Interviewer: The target is a flavin oxidoreductase from Deinococcus: MSEPQQDRAPQEQAQQGGLNATEFRQTLGRFTSGVTVVTASDGQTRRGMTASAFVSVSLAPPLILVSVDRRAQMHALLSSESVTHFGVNVLSATQRHLSDHFAGKPGPEESVPWFEHEGLPLIGGSVAQLVCRRHEVIPAGDHTLFVGFVEYSRYTDDDPLVYFRGQYHELG

The starting design is a 68-residue minibinder: GEIEITFENNVFYEDANGKIRAETVSPTFISDGEKSEKELILEGFEAFQAQKAEMQEEIEELVEEEKQ

Here is the predicted structure of the unmutated complex.
């Protein structure tokens, strides 16, 4: 017996039955190839920050980490007891302006294609997203490692944005 | 208890033809109960970053030899 799934929205398919291990593995493949933006909200303010160090940590349990400079505004937000979740978004090859925007070279805020997943801000048009519950907070010198338990993931087949030796690229 | 974590990410490089390529680094770190999850993650992350840097250097040396 086979019933075709409706291809209305990737989020609806990805939410069926919890986190799918194969889909998560594919999503991580996009993250290891791209520039990421960490996103979060305290209910009043939403923030994004271009992250220099995203790493997958475990498939079972599904864990990732992002390394965040202790001086960053995102560090204070992710350290707040009221902020229990954060998003991680892999930018597409066409989204370099967003990488600059969230790295401290802001453009117009209206150019950011925000959307929400159960109240958590995410970036539309990105090639992959993770919704993470904060799992562990680990001081690491002038950075803190925020370990996330992945509750939701999705990806597309679009080309990711690559940053290497101070320049943006696409994989050849 | 025993804890196992696997880090994964890419090392990017420019090949001899000027194309940007990627190589995957995915080391596994295991604790047989002597380290907490936090300790294993922190130490593993530091080792993983060092391994990426070493791979970057090795790849760049090979690409330079290919150009010669």
């Amino acid at each position: 017996m086979s019933e075709p799934q409706q291809d209305r929205a990737p989020q609806e398919q990805a939410q069926q039955g919890g986190l799918n291990a194969t889909e998560f593995r594919q999503t991580l493949g996009r993250f290891t190839s791209g520039v990421t933006v960490v996103t979060a909200s305290d209910g009043q303010t939403r923030r994004g920050m271009t992250a220099s160090a995203f790493v997958s940590v475990s498939l079972a349990p599904p864990l990732i980490l992002v390394s965040v400079d202790r001086r960053a505004q995102m560090h204070a937000l992710l350290s707040s007891e009221s902020v229990t979740h954060f998003g991680v978004n892999v930018l597409s090859a066409t989204q370099r302006h967003l990488s600059d925007h969230f790295a401290g070279k802001p453009g117009p805020e209206e150019s950011v294609p925000w959307f929400e997943h159960e109240g958590l801000p995410l970036i539309g048009g990105s090639v992959a997203q993770l919704v993470c519950r904060r799992h562990e907070v680990i001081p690491a010198g002038d950075h803190t490692l925020f370990v996330g338990f992945v509750e939701y993931s999705r990806y597309t087949d679009d080309d990711p944005l690559v940053y290497f030796r101070g320049q943006y690229h696409e994989l050849g | 208890g025993e804890i196992e974590i696997t880090f994964e990410n890419n090392v990017f490089y420019e090949d001899a033809n000027g194309k940007i390529r990627a190589e995957t680094v995915s080391p596994t770190f295991i604790s047989d109960g002597e380290k907490s999850e936090k300790e294993l993650i922190l130490e593993g992350f530091e080792a993983f970053q060092a391994q990426k840097a070493e791979m970057q250097e090795e790849i760049e040396e090979l690409v330079e030899e290919e150009k010669q």

Where do they meet?

Designer: The binder's first strand pairs with the backbone of target S56 and V57, and its second reaches target F164, H169 and G172. Its helix covers a hydrophobic patch including target V55, L65, I138 and L145. All structures and outcomes here are computed, not measured.

Interviewer: What does the swap F12L do to binding?

Designer: It enhances predicted binding. On the first strand, phenylalanine touches target S33, V162, F164 and L171, while leucine keeps only F164. Binder N10 gains a hydrogen bond to target T32, so the smaller side chain may let the strand settle better. This variant becomes the parent, the design that further swaps build on.

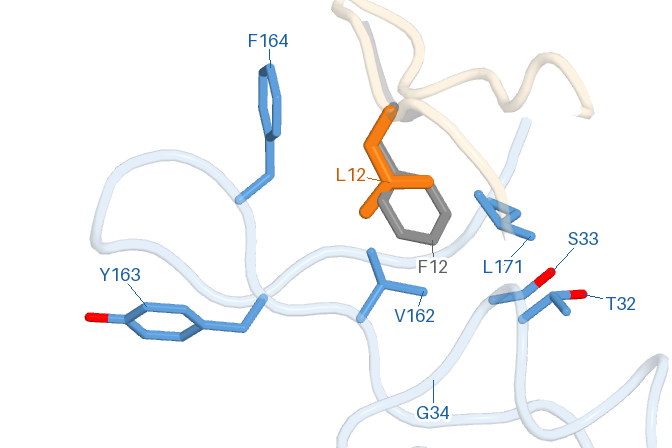
F12L, with the old side chain gray, the new one orange, and target residues including T32, V162 and F164 blue. Here and below, any dashes link polar atoms that lie close in one sampled model; only those that persist from model to model count as bonds in the text.

Interviewer: Is binding impaired by K19A/I20Q/R21H/L42F?

Designer: Yes, severely in the prediction, which finds no reliable placement for the binder. Glutamine puts a polar group where I20 meets target F164 and H169, and phenylalanine may crowd target I138 and A140. Either could contribute.

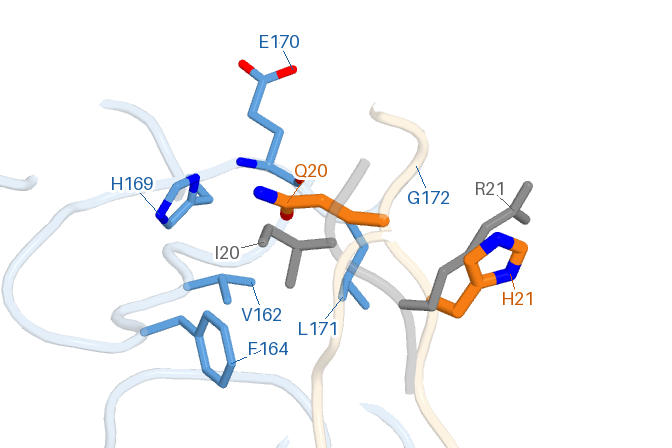
I20Q and R21H overlaid on the parent's pose, near target F164, H169 and G172.

Interviewer: In the model, does L12M/E37D tighten or loosen the complex?

Designer: It loosens it greatly, leaving the binding geometry uncertain. Methionine is more flexible than the leucine against target F164, and aspartate may be too short to keep the helix's hydrogen bond to target H135.

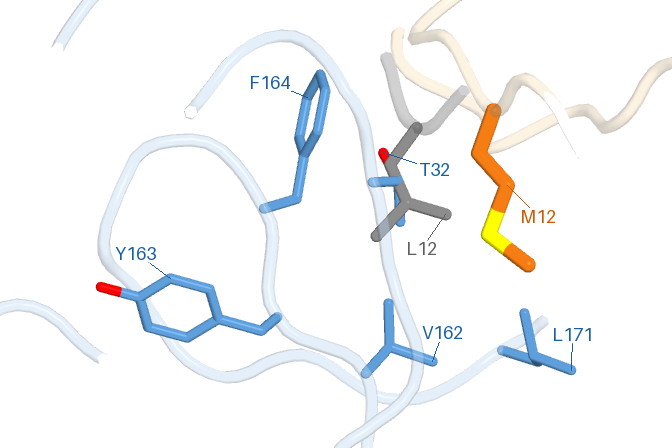
L12M beside target V162, F164 and L171.

Interviewer: How does F7M/T24R compare with the parent?

Designer: It probably outperforms the parent, and both swaps carry forward. M7 lies against target V55 and V57, as phenylalanine does, while position 24 on the second strand makes no lasting contact either way. A flexible chain may fit those valines better, but neither swap can be credited alone.

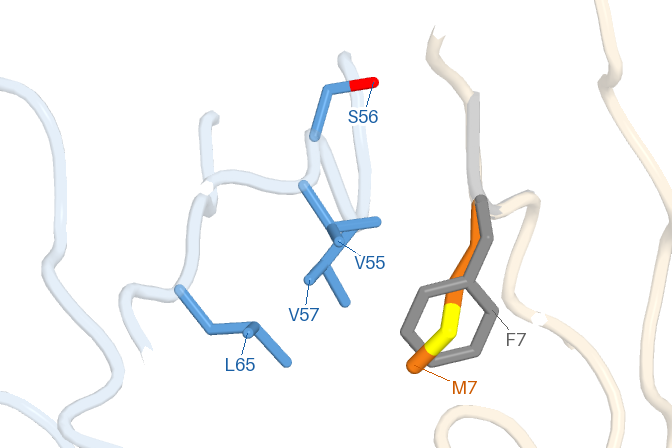
F7M beside target V55, S56, V57 and L65.

Interviewer: Does E57A give better affinity than the parent has?

Designer: No, predicted affinity is about equal, so the parent stays. Neither glutamate nor alanine at this helix position steadily touches the target.

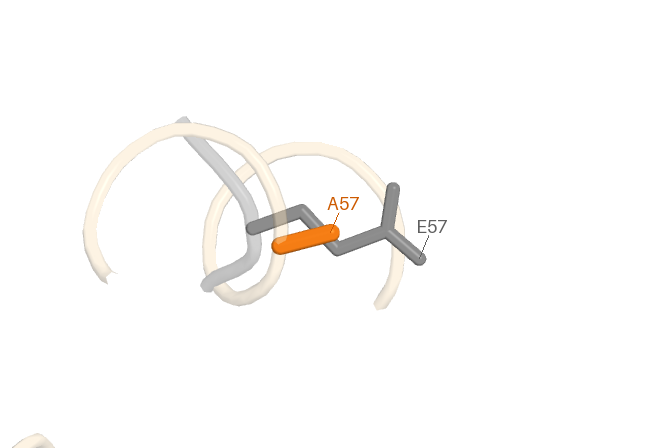
E57A, with no target residue close enough to draw.

Interviewer: Which binds more tightly, M7L/L12M/K38E/F45L or the parent?

Designer: The parent, by a wide predicted margin, and the variant has no dependable docking. K38E turns a salt-bridge partner of target E136 into a like charge, while F45L shrinks the side chain covering target A53, V55, L65 and L145. Both are plausible costs, inseparable here from the strand swaps.

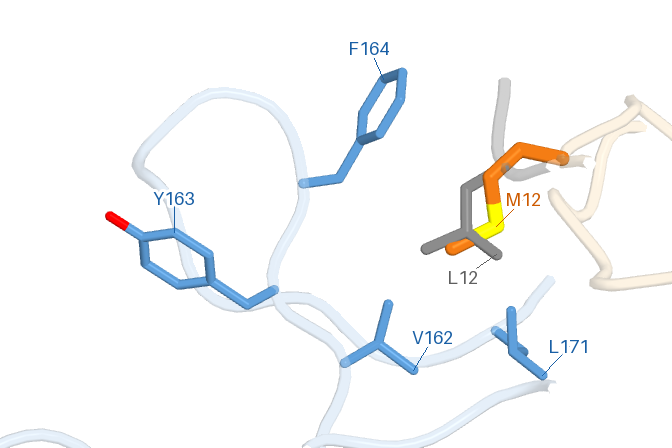
L12M overlaid on the parent's pose, near target V162, F164 and L171.

Interviewer: Explain what I5V/K19N/I20F/K38R does to binding.

Designer: It sharply impairs modelled binding. V5 still meets target V57, F20 adds target L171, and R38 adds a hydrogen bond to the backbone of target V137. However, binder positions 19, 7 and 9 lose touch with target G172, V57 and T32, respectively. The added contacts may come at the cost of how the strands sit.

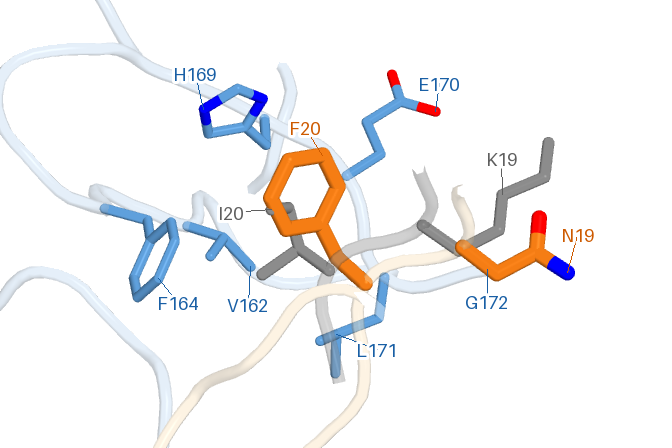
I20F and K19N near target F164, H169, L171 and G172.

Interviewer: Does E60Y impair binding?

Designer: Yes, it is predicted to. E60 on the helix forms a salt bridge with target R165. Tyrosine rests against that arginine and hydrogen-bonds to it, but this apparently does not make up for the lost charge pairing.

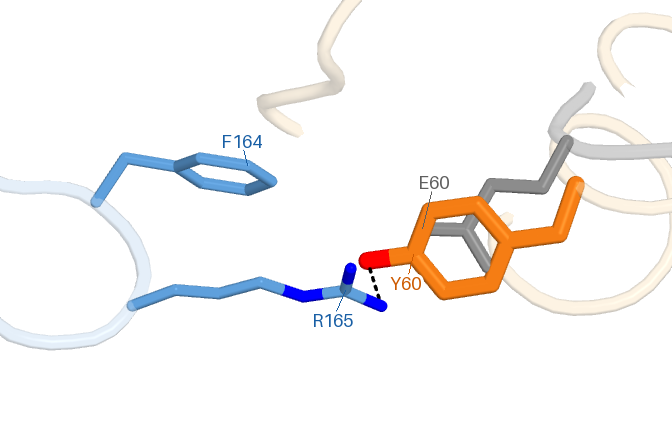
E60Y beside target F164 and R165.

Interviewer: Does E8S tighten or loosen the complex?

Designer: Neither, as the modelled complex is about as tight, and E8 stays. Both residues pair with target S56 backbone to backbone, which may explain the tolerance. Another hydrogen bond to S56 goes, and binder K38 trades close packing with target E136 for a bond to the backbone of V137.

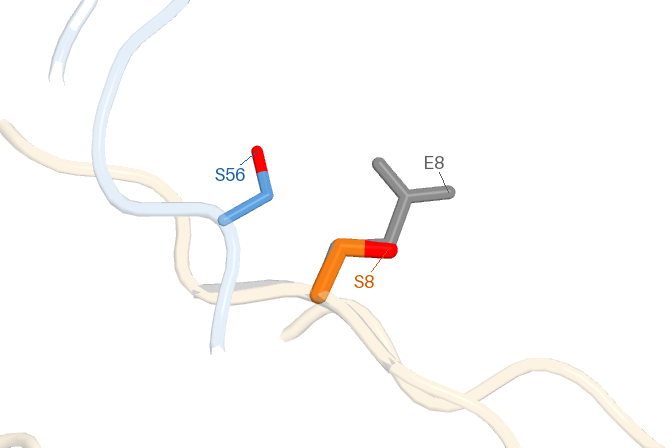
E8S beside target S56.

Interviewer: Evaluate T6Q/N10D/L12F/L42M against the parent.

Designer: It probably falls far short, with no trustworthy binding arrangement. N10D puts a charge where asparagine hydrogen-bonds to target T32, and L12F undoes an earlier gain. Changes beside target V57 and I138 come with them, so the cause stays open.

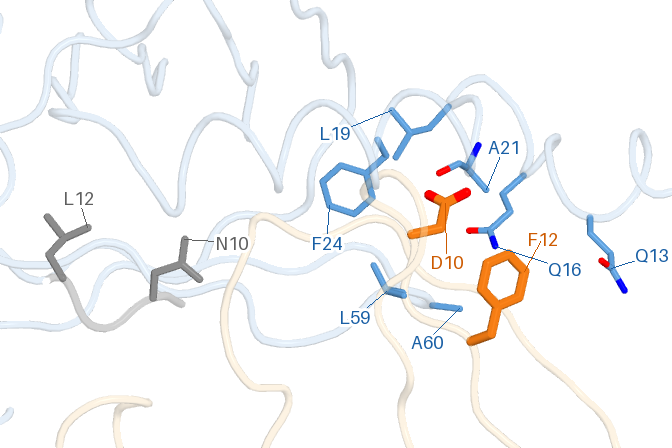
N10D and L12F overlaid on the parent's pose, with target Q13, Q16, L19 and F24 among the residues drawn.

Interviewer: Does E65K improve affinity?

Designer: No, computed affinity is about the same, and the swap is not kept. This position near the helix end has no stable target contact with either charge.

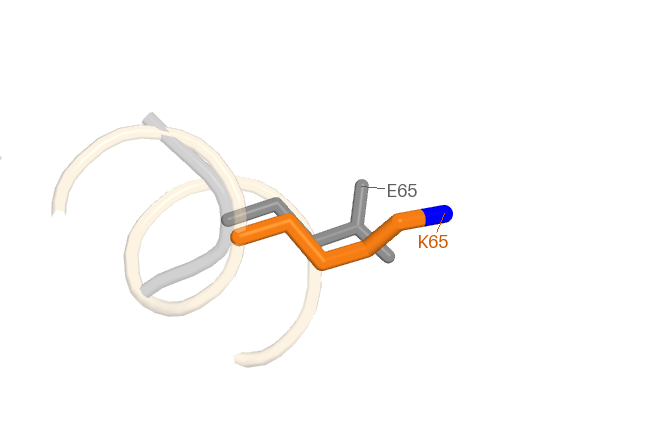
E65K, with no target residue near enough to show.

Interviewer: Between A22E/L42M and the parent, which binds more tightly?

Designer: The parent is expected to, by far, and the variant cannot be placed with confidence. A22 on the second strand only grazes target L171, so glutamate would bring bulk and charge near a hydrophobic group. Methionine might also fit target I138 and A140 less well than leucine.

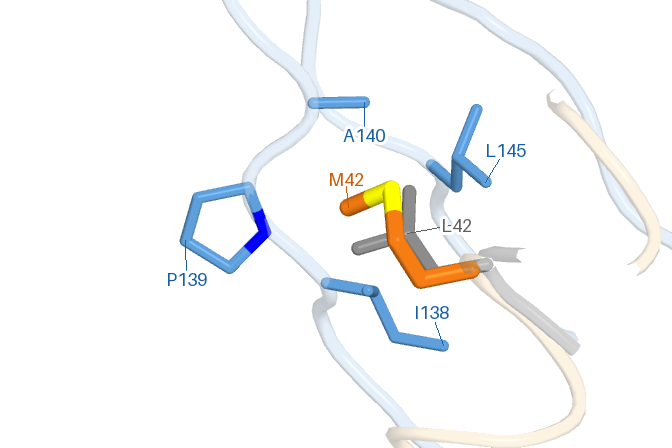
L42M overlaid on the parent's pose, near target I138, P139, A140 and L145.

Interviewer: What does Y13F do to binding?

Designer: It leaves predicted binding essentially unchanged, so Y13 stays. Either ring on the first strand just brushes target F164, suggesting the hydroxyl adds little.

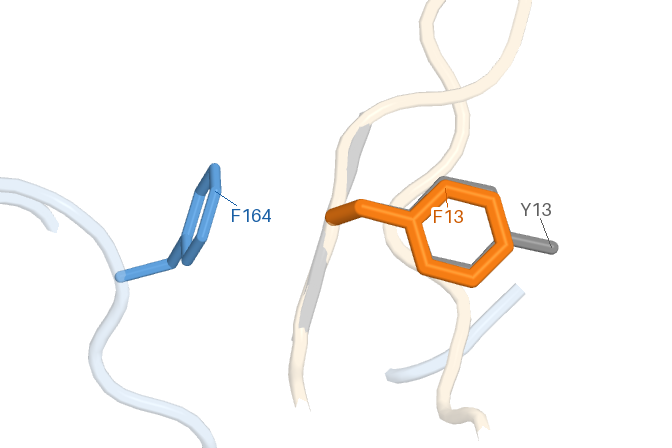
Y13F near target F164.

Interviewer: Is binding impaired by E2K/I20V/P27R/F45Y?

Designer: Not at all; it is predicted to improve, and this becomes the parent. V20 keeps isoleucine's contacts with target F164, H169 and G172. Y45 still covers target V55, L65 and L145 but loses A53, and binder K38 gains a hydrogen bond to the backbone of target V137. Strand positions 2 and 27 have no persistent contact before or after. The contacts do not reveal which swap helps.

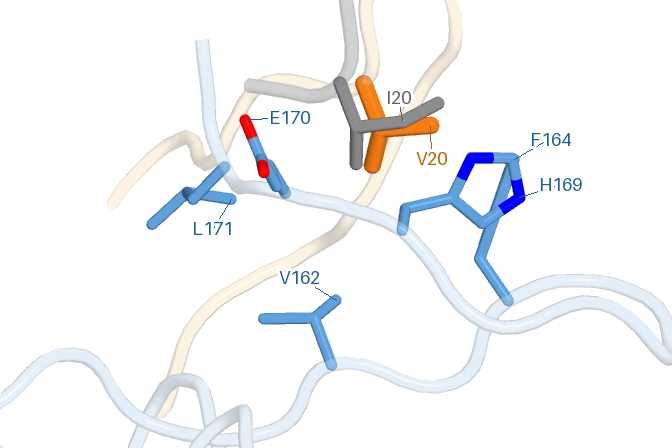
I20V beside target V162, F164 and H169.

Interviewer: Does M7F/V20I/R27P/Y45F tighten or loosen the modelled complex?

Designer: It loosens it greatly. All four swaps restore starting residues. Positions 7 and 20 keep their partners and 27 still has none, but position 45 loses target V55. Hydrogen bonds from binder N10 to target S33 and binder K38 to target V137 also go, suggesting a shift across the interface.

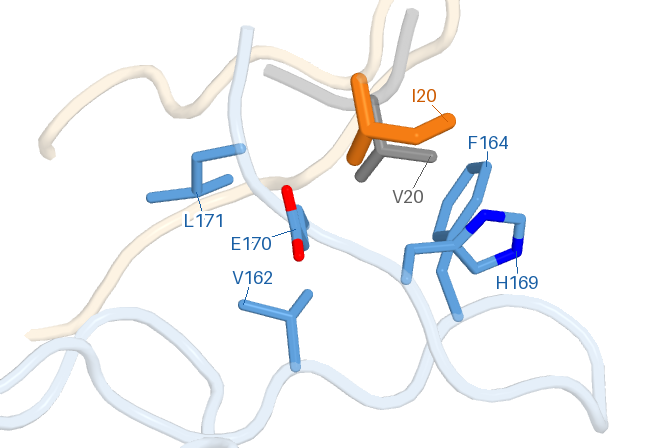
V20I beside target V162, F164 and H169.

Interviewer: How does L12N/V20L/E37Y/I41V fare against the parent?

Designer: It probably underperforms badly, and no convincing bound position emerges. Asparagine puts a polar group by target F164, leucine reshapes the neighbouring contact, and tyrosine replaces the partner of target H135. Valine offers less bulk to target V57, I138 and V147. Any of these could matter.

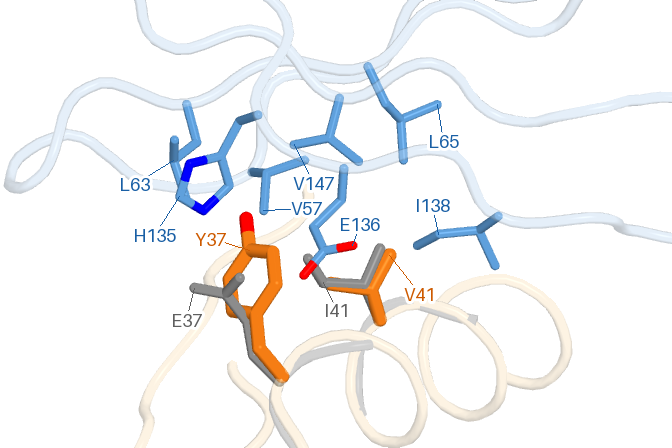
E37Y and I41V overlaid on the parent's pose, near target V57, H135, I138 and V147.

Interviewer: Which design is best overall?

Designer: The one carrying E2K/F7M/F12L/I20V/T24R/P27R/F45Y, predicted to bind far better than the start: GKIEITMENNVLYEDANGKVRAERVSRTFISDGEKSEKELILEGYEAFQAQKAEMQEEIEELVEEEKQ

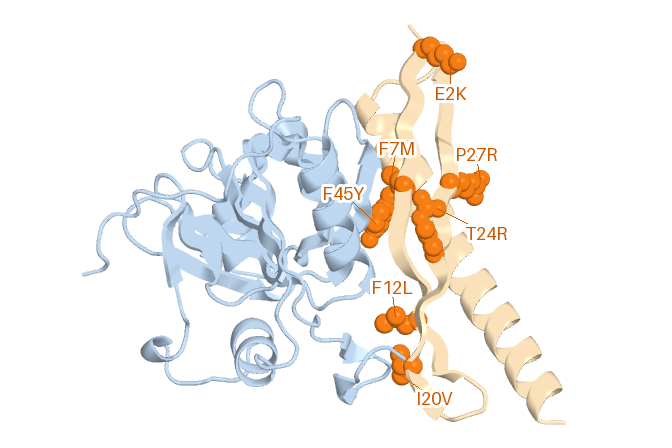
The final complex, with the target pale blue, the binder pale orange, and side chains that differ from the start as orange spheres.

Interviewer: What does this target want from a binder?

Designer: The predictions favor backbone pairing from binder positions 6, 8 and 20 to target V57, S56 and G172, flanked by hydrophobic side chains. Binder I5 and M7 cover the target's valines, while L12 and V20 meet target F164. Leucine over phenylalanine at 12 is the only gain traced to a single swap.

On the helix, they favor aliphatic I41 and L42 against target I138, and aromatic Y45 and F48 over target V55. Polar contacts complete the site: binder N10 with target T32 and S33, E37 with target H135, K38 with target V137, and a negative charge at 60 facing target R165.

They argue against removing that charge and, less firmly because the swaps come in groups, against polar residues at 12 or 20, acids at 10, 22 or 38, and replacing L42. The swaps at binder positions 8, 13, 57 and 65 make little predicted difference.